The surface in question is a mostly greasy patch on thioredoxin from Paraliobacillus, a member of the family of small proteins that exchange disulfide bonds through a pair of active-site cysteines. At its centre is the loop Ser23-Pro24-Phe25-Cys26-Gly27. On one side lie the strand residues Glu50 and Asn52 and the helical residues Ala53, Ala54, Leu55, Pro57 and Met60. Around the edge are Pro3, Ile4 and Val5, the charged Arg33, and the loop Glu66-Ser67-Val68.

Target, thioredoxin: MVPIVKDNLPVADELGAMTFIHSPFCGTCHLARQILVKIEEEAGKNLFNEMNAALFPAFMQNKKIESVPCLFTISMNGEEQRIYSFEKMAQLSSALTHNG

The binder is an antibody Fv, a heavy and a light variable domain. Residues are numbered sequentially along each chain, not by an antibody scheme.

Starting binder, heavy and light chains: VH: DVQLQESGPSLVKPSQTLSLTCSVTGDSITSDSWSWIRKFPGNRLEYMGYVDSSGETDYNPSLKSRISITRDTSKNQYYLDLNSVTTEDTATYYCANTAYDYWGQGTLVTVSA VL: DIVLTQSPATLSVTPGNSVSLSCRASQSKNSKLHWYQQKSHESPRLLIKAATTLVSGIPSRFSGSGSGTDFTLSINSVETEDFGMYFCQQTTFLWTTFGGGTKLEIK

The predicted pose of the binder on its target:
């Protein structure tokens, strides 16, 4: 995953961006990370940004991120999606790995 | 299983830097966030700060001017440096993942002349 | 800022009796509360996560209840191995803090 830091924060707002939002204080975020890392391994490339929510409170507020773990996505049309379900995160594997 | 072990001096003189090492086995330190916590003689716990999976840090504001947390991913270790210590920094220091599922055994550090 | 107040500071109990430990939080929004046990010369052990969820491997005599700002750890039929310190911890995805603790001791 590509880490989001102060210097590259705008990358998380790009069309097509997929950002794994986690917190150090989150007991289940490790499980979500494992799901997404496995998807990247199967795809053979980086697919996701990763963002520590504790370092970017304004982004959390502006994007209305209500819980972690969260996979925050921006479609090529600019549509925002917030995925909180591990099942839905795992289901991305078929869309991302089979479509190349 | 994930295991954490603190190491470092048990005695530090006032005004010096307290430096501790946490060795992590059973998982990569890039897979989680890792924190330092201390317990004072009166049994009060204090969260000190963390280093996240990407190497970014955040600290308890009460310590922010004196604390540094770093890591070495090749050694699978992370570190605490606490500058300008006083006798009030005497405590048992713990390393833990920041979700607090895994804790080290703790190491007593005494600050004394 | 989150402030956790645990009460009582010390609780004396005869083994076999039941007890309740209190934790009051100054804020509740977007937060979770956890309970830890720490025995002498040991590291803290997570007992209850998210106010009510018993951690795997923790005896069923431990239970958590409460919501909002008022939380309780209950120990049904205290055993001699249960004596020690009990801490509550409140987390948001931005910050964490620990309570001052309750010492559970033999009466």
């Amino acid at each position: 995953m590509v880490p989001i830091v102060k210097d590259n924060l705008p990358v998380a707002d790009e069309l097509g961006a997929m950002t794994f939002i986690h917190s150090p204080f989150c007991g289940t975020c490790h499980l979500a990370r494992q799901i997404l890392v496995k998807i990247e391994e199967e795809a053979g490339k980086n697919l996701f940004n990763e963002m520590n929510a504790a370092l970017f409170p304004a982004f959390m507020q502006n994007k209305k991120i209500e819980s972690v773990p969260c996979l925050f996505t921006i479609s090529m049309n600019g549509e925002e999606q917030r995925i909180y379900s591990f099942e839905k995160m795992a289901q991305l594997s078929s869309a991302l790995t089979h479509n190349g | 299983d994930v295991q954490l072990q603190e190491s470092g001096p048990s005695l530090v003189k006032p005004s010096q830097t307290l430096s501790l090492t946490c060795s992590v086995t059973g998982d990569s330190i890039t897979s989680d966030s890792w924190s330092w916590i201390r317990k004072f003689p009166g049994n009060r716990l204090e969260y000190m700060g963390y280093v996240d999976s990407s190497g970014e840090t955040d600290y308890n504001p009460s310590l922010k001017s004196r604390i540094s947390i770093t890591r070495d991913t090749s050694k699978n270790q992370y570190y605490l440096d606490l500058n300008s210590v006083t006798t009030e920094d005497t405590a048992t220091y713990y390393c833990a993942n920041t979700a607090y599922d895994y804790w080290g055994q703790g190491t007593l550090v005494t600050v004394s002349a | 800022d989150i402030v956790l107040t645990q009460s009582p500071a010390t609780l004396s109990v005869t083994p076999g009796n039941s007890v309740s430990l209190s934790c009051r939080a100054s804020q509740s929004k977007n937060s979770k509360l956890h309970w830890y046990q720490q025995k002498s010369h040991e590291s803290p052990r997570l007992l209850i996560k998210a106010a009510t969820t018993l951690v795997s491997g923790i005896p069923s005599r431990f239970s958590g209840s409460g919501s909002g700002t008022d939380f309780t750890l209950s120990i049904n039929s205290v055993e001699t191995e249960d004596f020690g310190m009990y801490f509550c911890q409140q987390t948001t995805f931005l910050w964490t803090t620990f309570g001052g603790g309750t010492k559970l001791e033999i009466k």

In the starting model, heavy Tyr47, Tyr50 and Thr98 and light Thr96 surround the target's Phe25. Heavy Tyr50 and Asp52 hydrogen-bond to Asn52, heavy Glu56 and Asp58 lie against Leu55, and light Phe93 and Leu94 reach the helical side. Each design below is compared with the best design so far. All the structures, and all the effects on binding, are computed; none has been measured.

## Design 1: light T96K

This mutation replaces a small residue of light CDR3 with a long, charged one. Computed status of T96K: affinity falls far below that of the best design so far, which stays unchanged. Thr96 packs against the target's Phe25. With Lys96 the model finds no placement it can trust, so no new contacts can be read. A likely reason is that a positive charge is costly to bury beside a greasy aromatic ring.

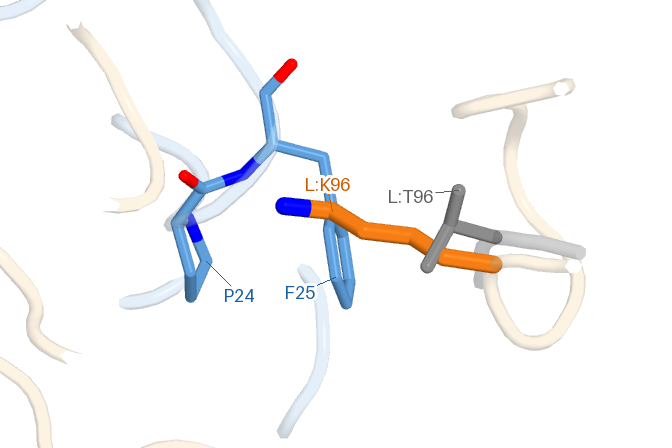
Light T96K laid onto the earlier design's pose, near target Pro24 and Phe25, with the old side chain in gray, the new one in orange and the target's residues in blue. Only one of the repeated predictions is pictured each time, with dashes for its possible hydrogen bonds; the text follows the consensus of the predictions, so the two can differ.

## Design 2: heavy Y50V

The mutation is in heavy CDR2, at the middle of the interface. The binder bearing Y50V is predicted to stick to the target far worse than the best design so far, and it is set aside. Tyr50 does two jobs: it packs on Pro24 and Phe25, and it hydrogen-bonds to Asn52. The valine variant has no reliable pose. Valine is smaller and its side chain cannot hydrogen-bond, so it probably can do neither job well.

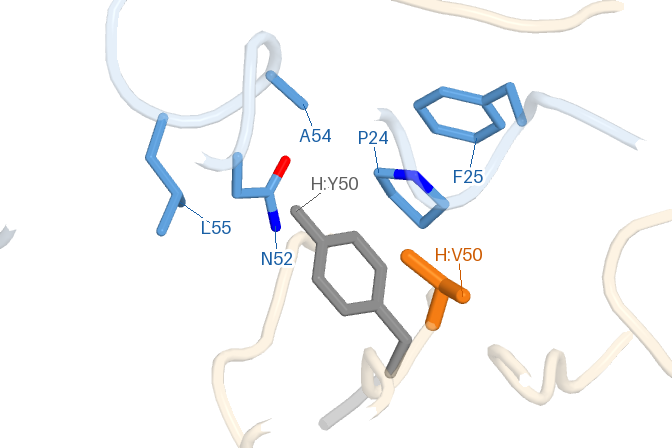
Heavy Y50V, with target Pro24, Phe25, Asn52, Ala54 and Leu55.

## Design 3: heavy A99L

Here a small residue in heavy CDR3 becomes a larger, greasy one. According to the prediction, A99L makes the binder better at holding the target, and it is carried forward. Ala99 offers only a hydrogen bond between its backbone and that of Pro24. Leu99 instead packs on Phe25, Cys26 and Gly27. Heavy Ser53 loses its hydrogen bond to Arg33, yet the balance is favorable, presumably because the larger side chain covers more of the greasy loop.

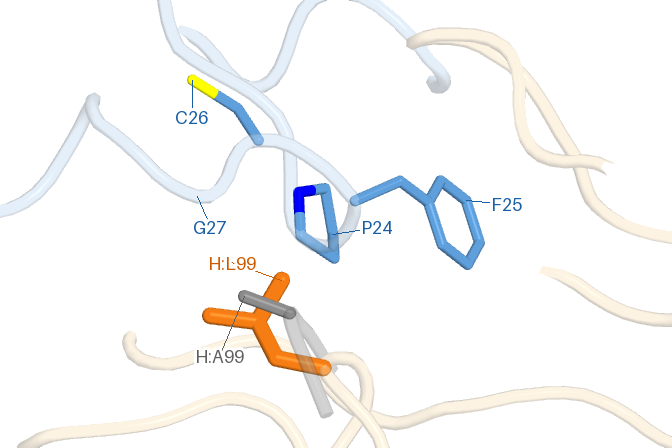
Heavy A99L, with target Pro24, Phe25, Cys26 and Gly27.

## Design 4: heavy Y50H and T98I, light T96G

Three mutations fall around the target's Phe25. The predicted grip of this variant on the target loosens greatly, and none of the three is kept. In the best design so far, Tyr50 packs on Pro24 and Phe25 and bonds to Asn52. Thr98 also packs on both loop residues, and its side chain hydrogen-bonds to the backbone of Pro24. Light Thr96 lies on Phe25. The new model gives no dependable position for any replacement. Isoleucine cannot make the threonine's hydrogen bond, which may contribute, but the three effects cannot be separated.

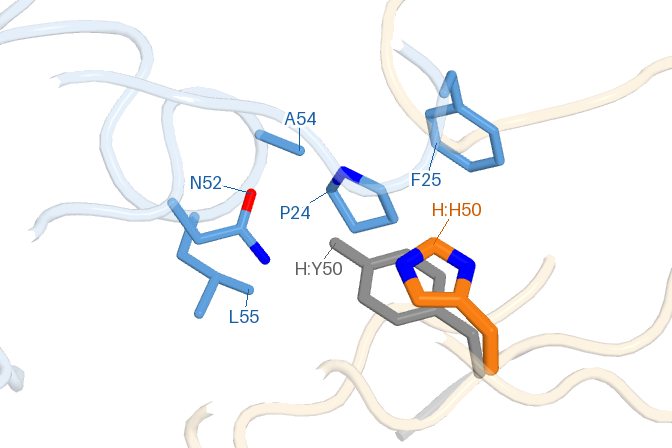
Heavy Y50H laid onto the earlier design's pose, with target Pro24, Phe25, Asn52, Ala54 and Leu55.

## Design 5: heavy Y50L and T57M

Both mutations are in heavy CDR2. With Y50L and T57M, the binder appears in the model to bind the target less tightly, so the best design so far stands. Leu50 still packs on Pro24 and Phe25, but the hydrogen bond to Asn52 is gone. Residue 57 only grazes Leu55, as threonine or as methionine. Heavy Tyr100 newly packs on Phe25, without rescuing the design. The missing polar contact is the likeliest cost, though T57M is not tested alone.

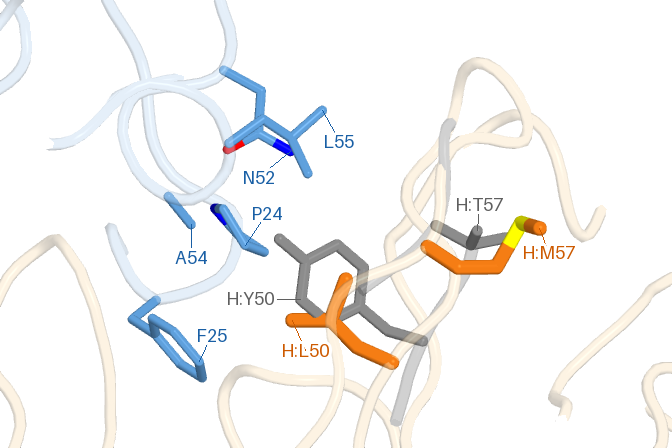
Heavy Y50L and T57M, with target Pro24, Phe25, Asn52, Ala54 and Leu55.

## Design 6: light F93I and L94F

These neighbors in light CDR3 face the helical side of the patch. The model suggests that F93I with L94F leaves affinity for the target far higher than before, and both are carried forward. Residue 93 keeps its backbone hydrogen bond to Ser23, but its packing shrinks from Ala53, Ser67 and Val68 to Val68 alone. Residue 94 changes the other way: Leu94 makes only slight contact with Phe25, Ala53 and Ala54, while Phe94 packs on Ala53, Ala54, Pro57 and Met60. The broad aromatic ring probably suits this greasy surface, though the pair is tested only together.

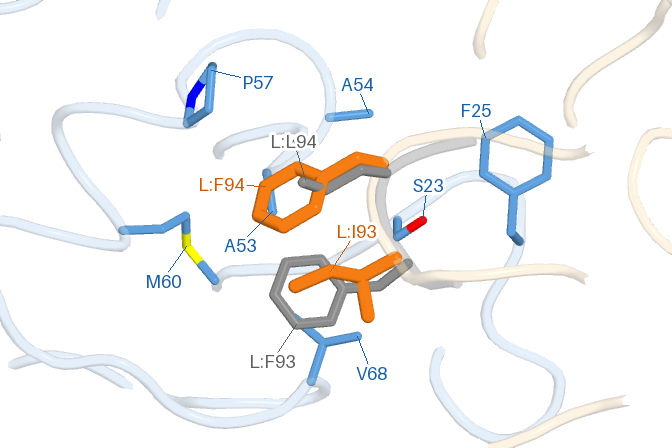
Light F93I and L94F, with target Ser23, Phe25, Ala53, Ala54, Pro57, Met60 and Val68.

## Design 7: heavy D58E and Y100F

One mutation lengthens an acidic side chain in heavy CDR2; the other removes a hydroxyl in heavy CDR3. Computed status of D58E with Y100F: affinity is retained, about level with the best design so far, and neither mutation is adopted. Glu58 packs on Leu55 just as Asp58 does. Tyr100 only brushes Phe25, and Phe100 has no steady contact at all, while light Thr91 now packs on Phe25. Both mutations are conservative in charge or aromaticity, which fits the small effect.

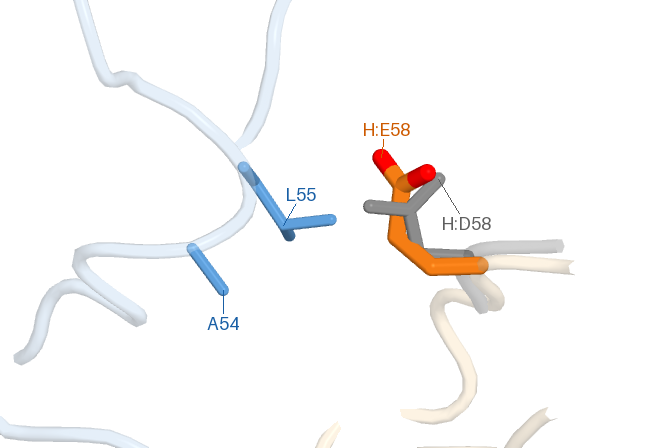
Heavy D58E, with target Ala54 and Leu55.

## Design 8: light T92G and I93L

Both changes are in light CDR3. The binder bearing T92G and I93L is predicted to stick to the target far worse than the best design so far, and both are dropped. Yet Leu93 keeps the backbone hydrogen bond to Ser23 and the packing on Val68, and it adds Ala53. Gly92 touches Ser23 and Phe25 only lightly, much as Thr92 grazes Phe25. The contacts do not explain so large a loss.

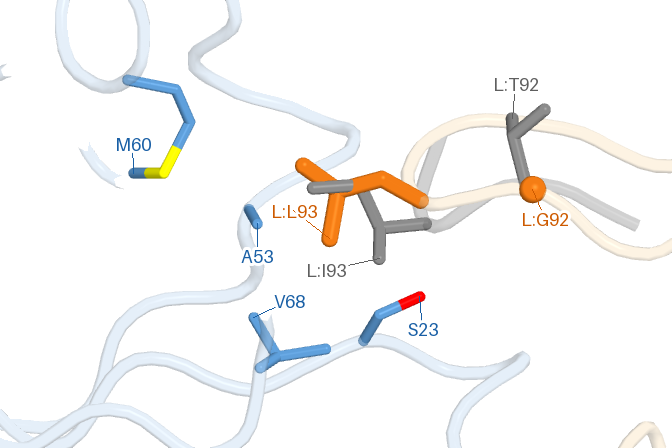
Light T92G and I93L, with target Ser23, Ala53, Met60 and Val68.

## Design 9: heavy S33D and E56Q, light F94Y

The mutations sit in heavy CDR1, heavy CDR2 and light CDR3. According to the prediction, together they make the binder better at holding the target, and all three are carried forward. Asp33 packs on Pro24, as Ser33 does. Gln56 keeps Val5 and Leu55 and gains a hydrogen bond from its side chain to the backbone of Ile4. Tyr94 covers the same residues as Phe94: Ala53, Ala54, Pro57 and Met60. Light Ile93 also comes to pack on Ser67. The new glutamine bond is a plausible source of the gain, but no variant isolates it.

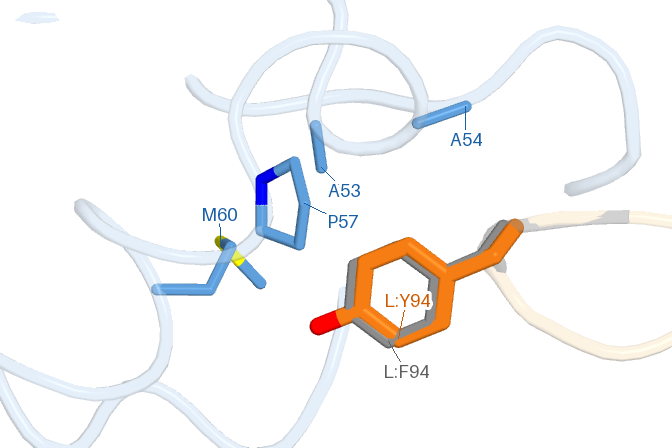
Light F94Y, with target Ala53, Ala54, Pro57 and Met60.

## Design 10: heavy S53I

This mutation puts a greasy side chain at the edge of heavy CDR2. The predicted grip of the S53I variant on the target neither tightens nor loosens appreciably, and serine is retained. Ser53 hardly meets the target's Arg33, whereas Ile53 packs on it. The extra contact brings little, perhaps because isoleucine offers a charged residue no polar partner.

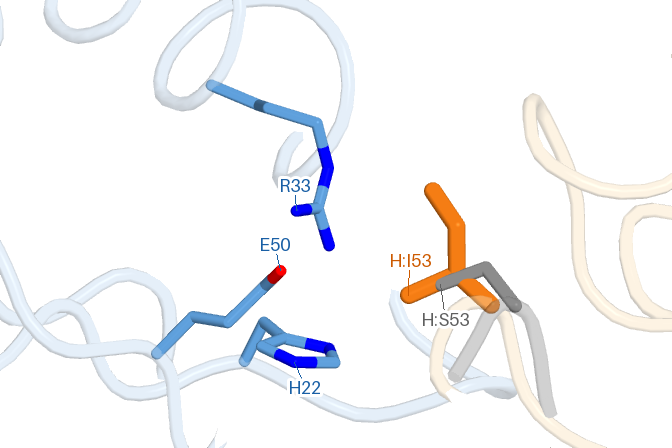
Heavy S53I, with target His22, Arg33 and Glu50.

## Design 11: heavy D52G and light T92N

One mutation strips a side chain from heavy CDR2; the other alters a polar one in light CDR3. With D52G and T92N, the binder appears in the model to bind the target less tightly, and neither is kept. Asp52 hydrogen-bonds to the target's Asn52, and Gly52, with no side chain to offer, has no steady contact. Asn92 skims Ser23 and Phe25 just as Thr92 does. Elsewhere, heavy Thr98 trades its hydrogen bond to the Pro24 backbone for packing on Phe25, Leu99 gains Pro24, and Gln56 loses Val5. The lost aspartate bond is a reasonable suspect, not an isolated cause.

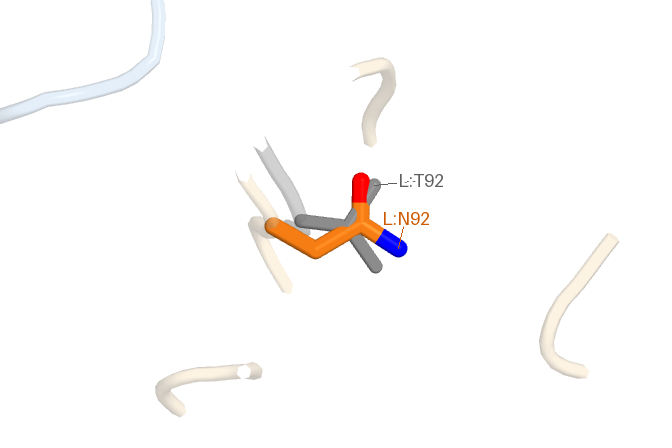
Light T92N, with no target residue close enough to be drawn.

## Design 12: heavy S31L and Q56I, light I93L

Three residues change to leucine or isoleucine. The model suggests that the combination leaves affinity for the target far lower than before, and the best design so far remains. Leu31 just reaches His30, where Ser31 has no steady contact. Ile56 holds Leu55 but loses Val5 and the hydrogen bond to the Ile4 backbone. Leu93 keeps its backbone bond to Ser23 and its packing on Val68, but gives up Ala53 and Ser67. Heavy Leu99 also leaves Cys26. New hydrogen bonds from heavy Ser53 to Arg33 and Ser54 to Glu50, and Thr98 packing on Phe25, do not compensate. Isoleucine's inability to replace glutamine's polar contact may matter, but the shares are unknown.

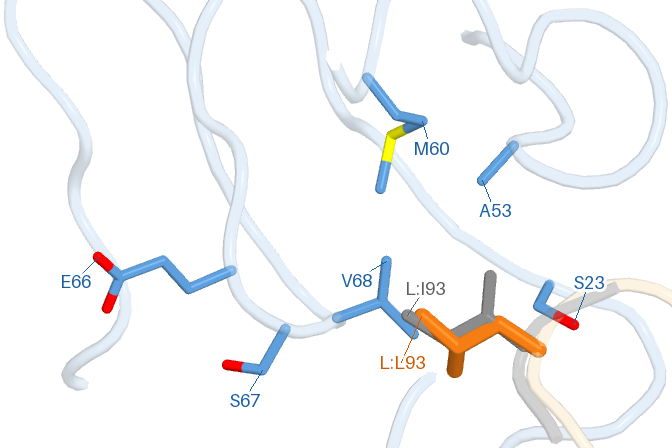
Light I93L, with target Ser23, Ala53, Met60, Glu66, Ser67 and Val68.

## Design 13: heavy D33E, Y50H and S54T

All three mutations are in the heavy chain, in CDR1 and CDR2. Computed status of the trio: affinity is greatly diminished versus the best design so far, and all are discarded. Before the change, Asp33 packs on Pro24, Tyr50 on Pro24 and Phe25 with its bond to Asn52, and Ser54 on Pro3. Afterwards none of the three has a trustworthy position. Replacing tyrosine with the smaller, more polar histidine is a likely contributor, but the combination cannot prove it.

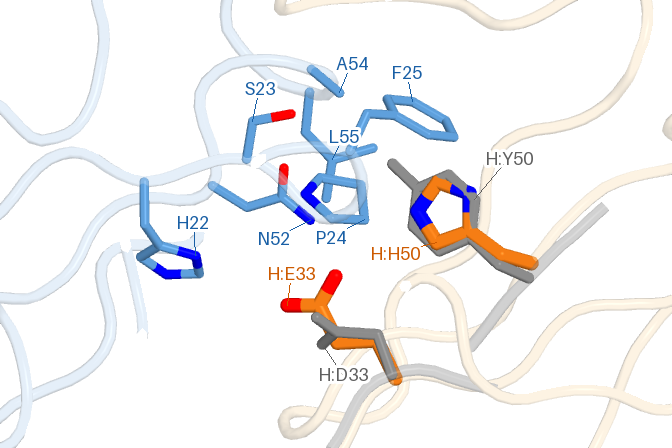
Heavy D33E and Y50H, with target His22, Ser23, Pro24, Phe25, Asn52, Ala54 and Leu55.

## Design 14: light K29I, T92N and Y94L

One mutation is in light CDR1 and two are in CDR3. The binder bearing them is predicted to stick to the target worse than the best design so far, and they go no further. Residue 29 has no steady contact before or after, and residue 92 merely grazes Ser23 and Phe25 in both forms. The visible change is at 94: Tyr94 packs on Ala53, Ala54, Pro57 and Met60, but Leu94 only on Ala54. Losing the broad ring probably uncovers part of the patch.

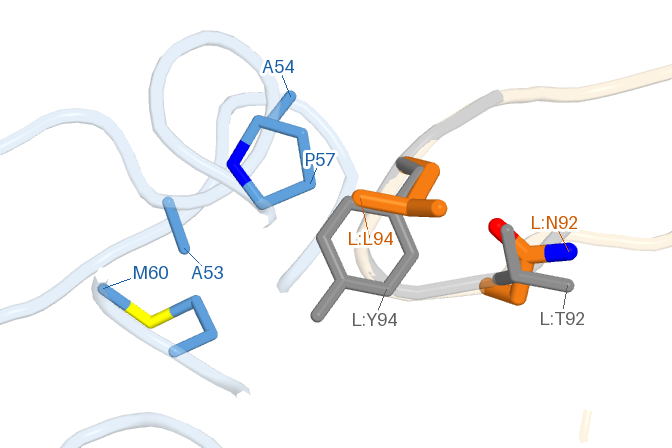
Light T92N and Y94L, with target Ala53, Ala54, Pro57 and Met60.

## Design 15: heavy D52H, S54K and T98D

These mutations alter charge in heavy CDR2 and CDR3. According to the prediction, they make the binder far worse at holding the target, and none is accepted. Asp52 bonds to Asn52, Ser54 packs on Pro3, and Thr98 both packs on Pro24 and hydrogen-bonds to its backbone. No replacement settles into a credible pose. Changing charge at three established contacts at once may be too disruptive, though which change matters most is unknown.

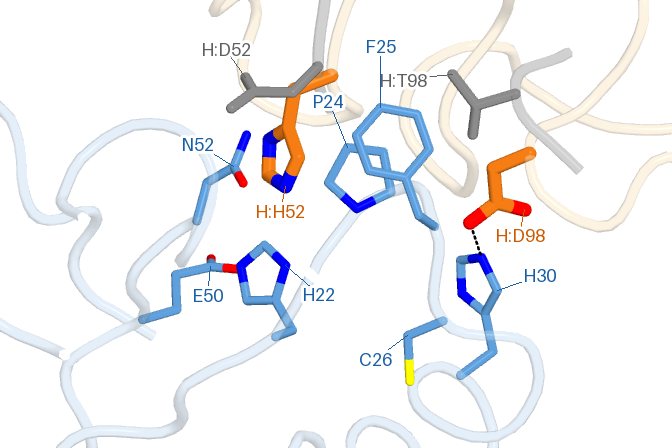
Heavy D52H and T98D, with target His22, Pro24, Phe25, Cys26, His30, Glu50 and Asn52.

## Design 16: heavy S54D, light I93L and W95Y

One mutation is in heavy CDR2 and two are in light CDR3. The predicted grip of this variant on the target loosens, so the earlier residues stay. Asp54 still packs on Pro3 but brings a negative charge near the target's Glu50, which probably repels it. Leu93 keeps Ser23 and Val68 but loses Ala53 and Ser67. Trp95 packs on Phe25, while Tyr95 scarcely meets it. Heavy Thr98 and Tyr100 both gain packing on Phe25, without restoring the balance.

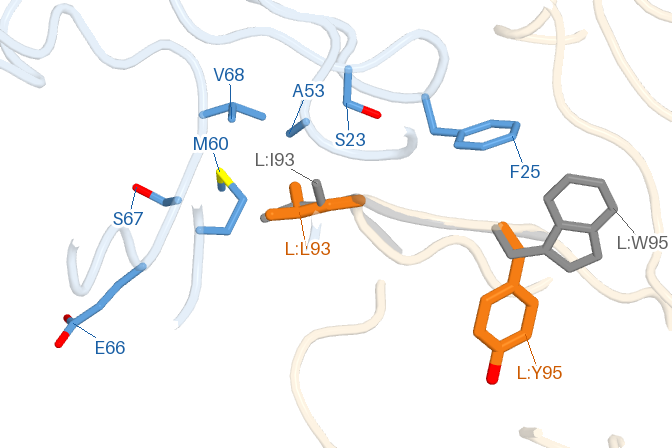
Light I93L and W95Y, with target Ser23, Phe25, Ala53, Met60, Glu66, Ser67 and Val68.

## Design 17: heavy Q56E, light T91V and I93M

The first mutation restores the starting residue at heavy 56; the others are in light CDR3. With these three, the binder appears in the model to bind the target less tightly, and they are rejected. Glu56 keeps Val5 and Leu55 but loses the hydrogen bond to the Ile4 backbone. Val91 packs on Phe25, as Thr91 does. Met93 keeps all of Ile93's contacts and adds Met60 and Glu66, while heavy Thr98 gains Phe25 and light Tyr94 loses Ala54. More contacts at 93 do not bring a better result; the lost glutamine bond is one possible reason.

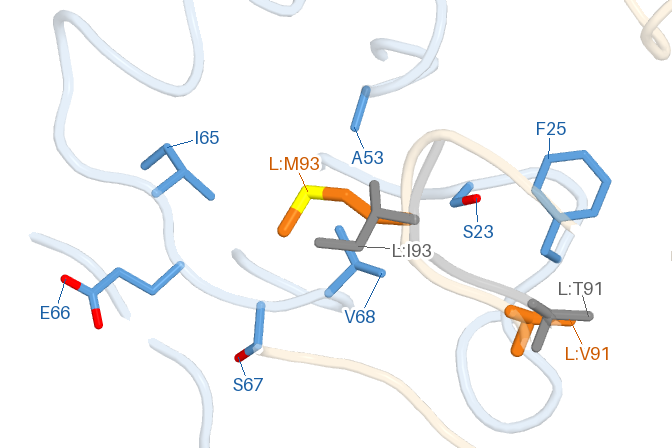
Light T91V and I93M, with target Ser23, Phe25, Ala53, Ile65, Glu66, Ser67 and Val68.

## Design 18: light Y94A, W95L and T96V

Three consecutive residues of light CDR3 change. The model suggests that they leave affinity for the target lower than before, and none is kept. Ala94 holds only Ala54, losing Ala53, Pro57 and Met60. Leu95 hardly meets Phe25, which Trp95 packs on, while Val96 stays against it. Heavy Thr98 and Tyr100 gain Phe25, and light Ile93 exchanges Ser67 for Ala54. The loss of two large aromatic side chains probably outweighs these gains.

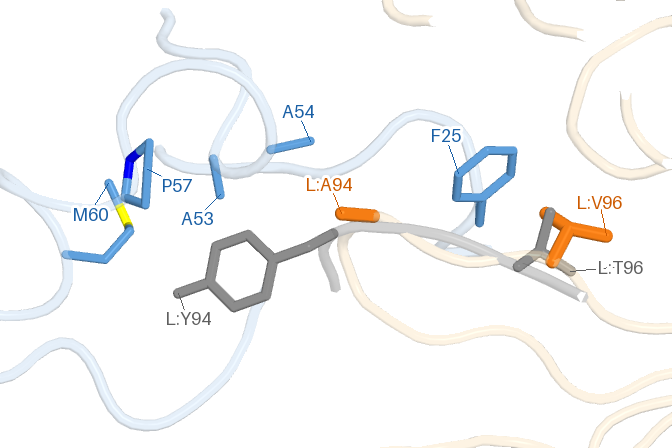
Light Y94A and T96V, with target Phe25, Ala53, Ala54, Pro57 and Met60.

## The final design

The overall best is the design reached with heavy S33D, E56Q and A99L and light F93I and L94Y. Its predicted binding is far better than that of the starting binder, and its modelled interface is confident.

Final binder, heavy and light chains: VH: DVQLQESGPSLVKPSQTLSLTCSVTGDSITSDDWSWIRKFPGNRLEYMGYVDSSGQTDYNPSLKSRISITRDTSKNQYYLDLNSVTTEDTATYYCANTLYDYWGQGTLVTVSA VL: DIVLTQSPATLSVTPGNSVSLSCRASQSKNSKLHWYQQKSHESPRLLIKAATTLVSGIPSRFSGSGSGTDFTLSINSVETEDFGMYFCQQTTIYWTTFGGGTKLEIK

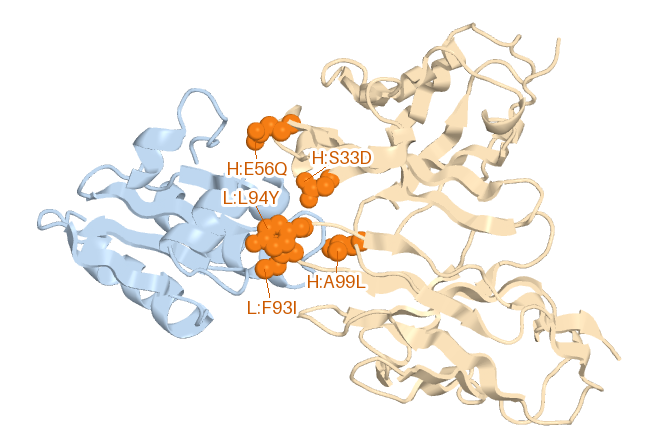
The whole final complex, with the target in pale blue, the binder in pale orange and the side chains that differ from the start as orange spheres.

## What this target wants from a binder

The predictions favor a greasy, partly aromatic surface around Phe25, with a few well-placed polar contacts. Heavy Tyr50 is the clearest anchor: valine alone is strongly unfavorable, and leucine and histidine appear only in losing combinations. Light 96 calls for a small, uncharged residue; lysine alone fares very badly, and glycine and valine occur only in weaker combinations. At heavy 99, leucine is preferred to alanine, a result that stands on its own.

Other preferences are less certain because mutations came together. Light 94 favors a large aromatic, tyrosine or phenylalanine, over the helical patch, and light 95 seems to favor tryptophan against Phe25. Light 93 does best as isoleucine; leucine and methionine appear only in losing designs, even when their contacts look sound. On the polar side, the evidence favors keeping heavy Asp52 for Asn52, Gln56 for the Ile4 backbone and Thr98 for the Pro24 backbone. Heavy Ser54 is best left alone, particularly given Glu50 nearby.

Heavy 53, 58 and 100 tolerate the changes tried, so they offer room but little predicted gain. What to avoid is burying charge beside Phe25, shrinking the aromatic anchors, and judging a mutation by the number of its contacts alone.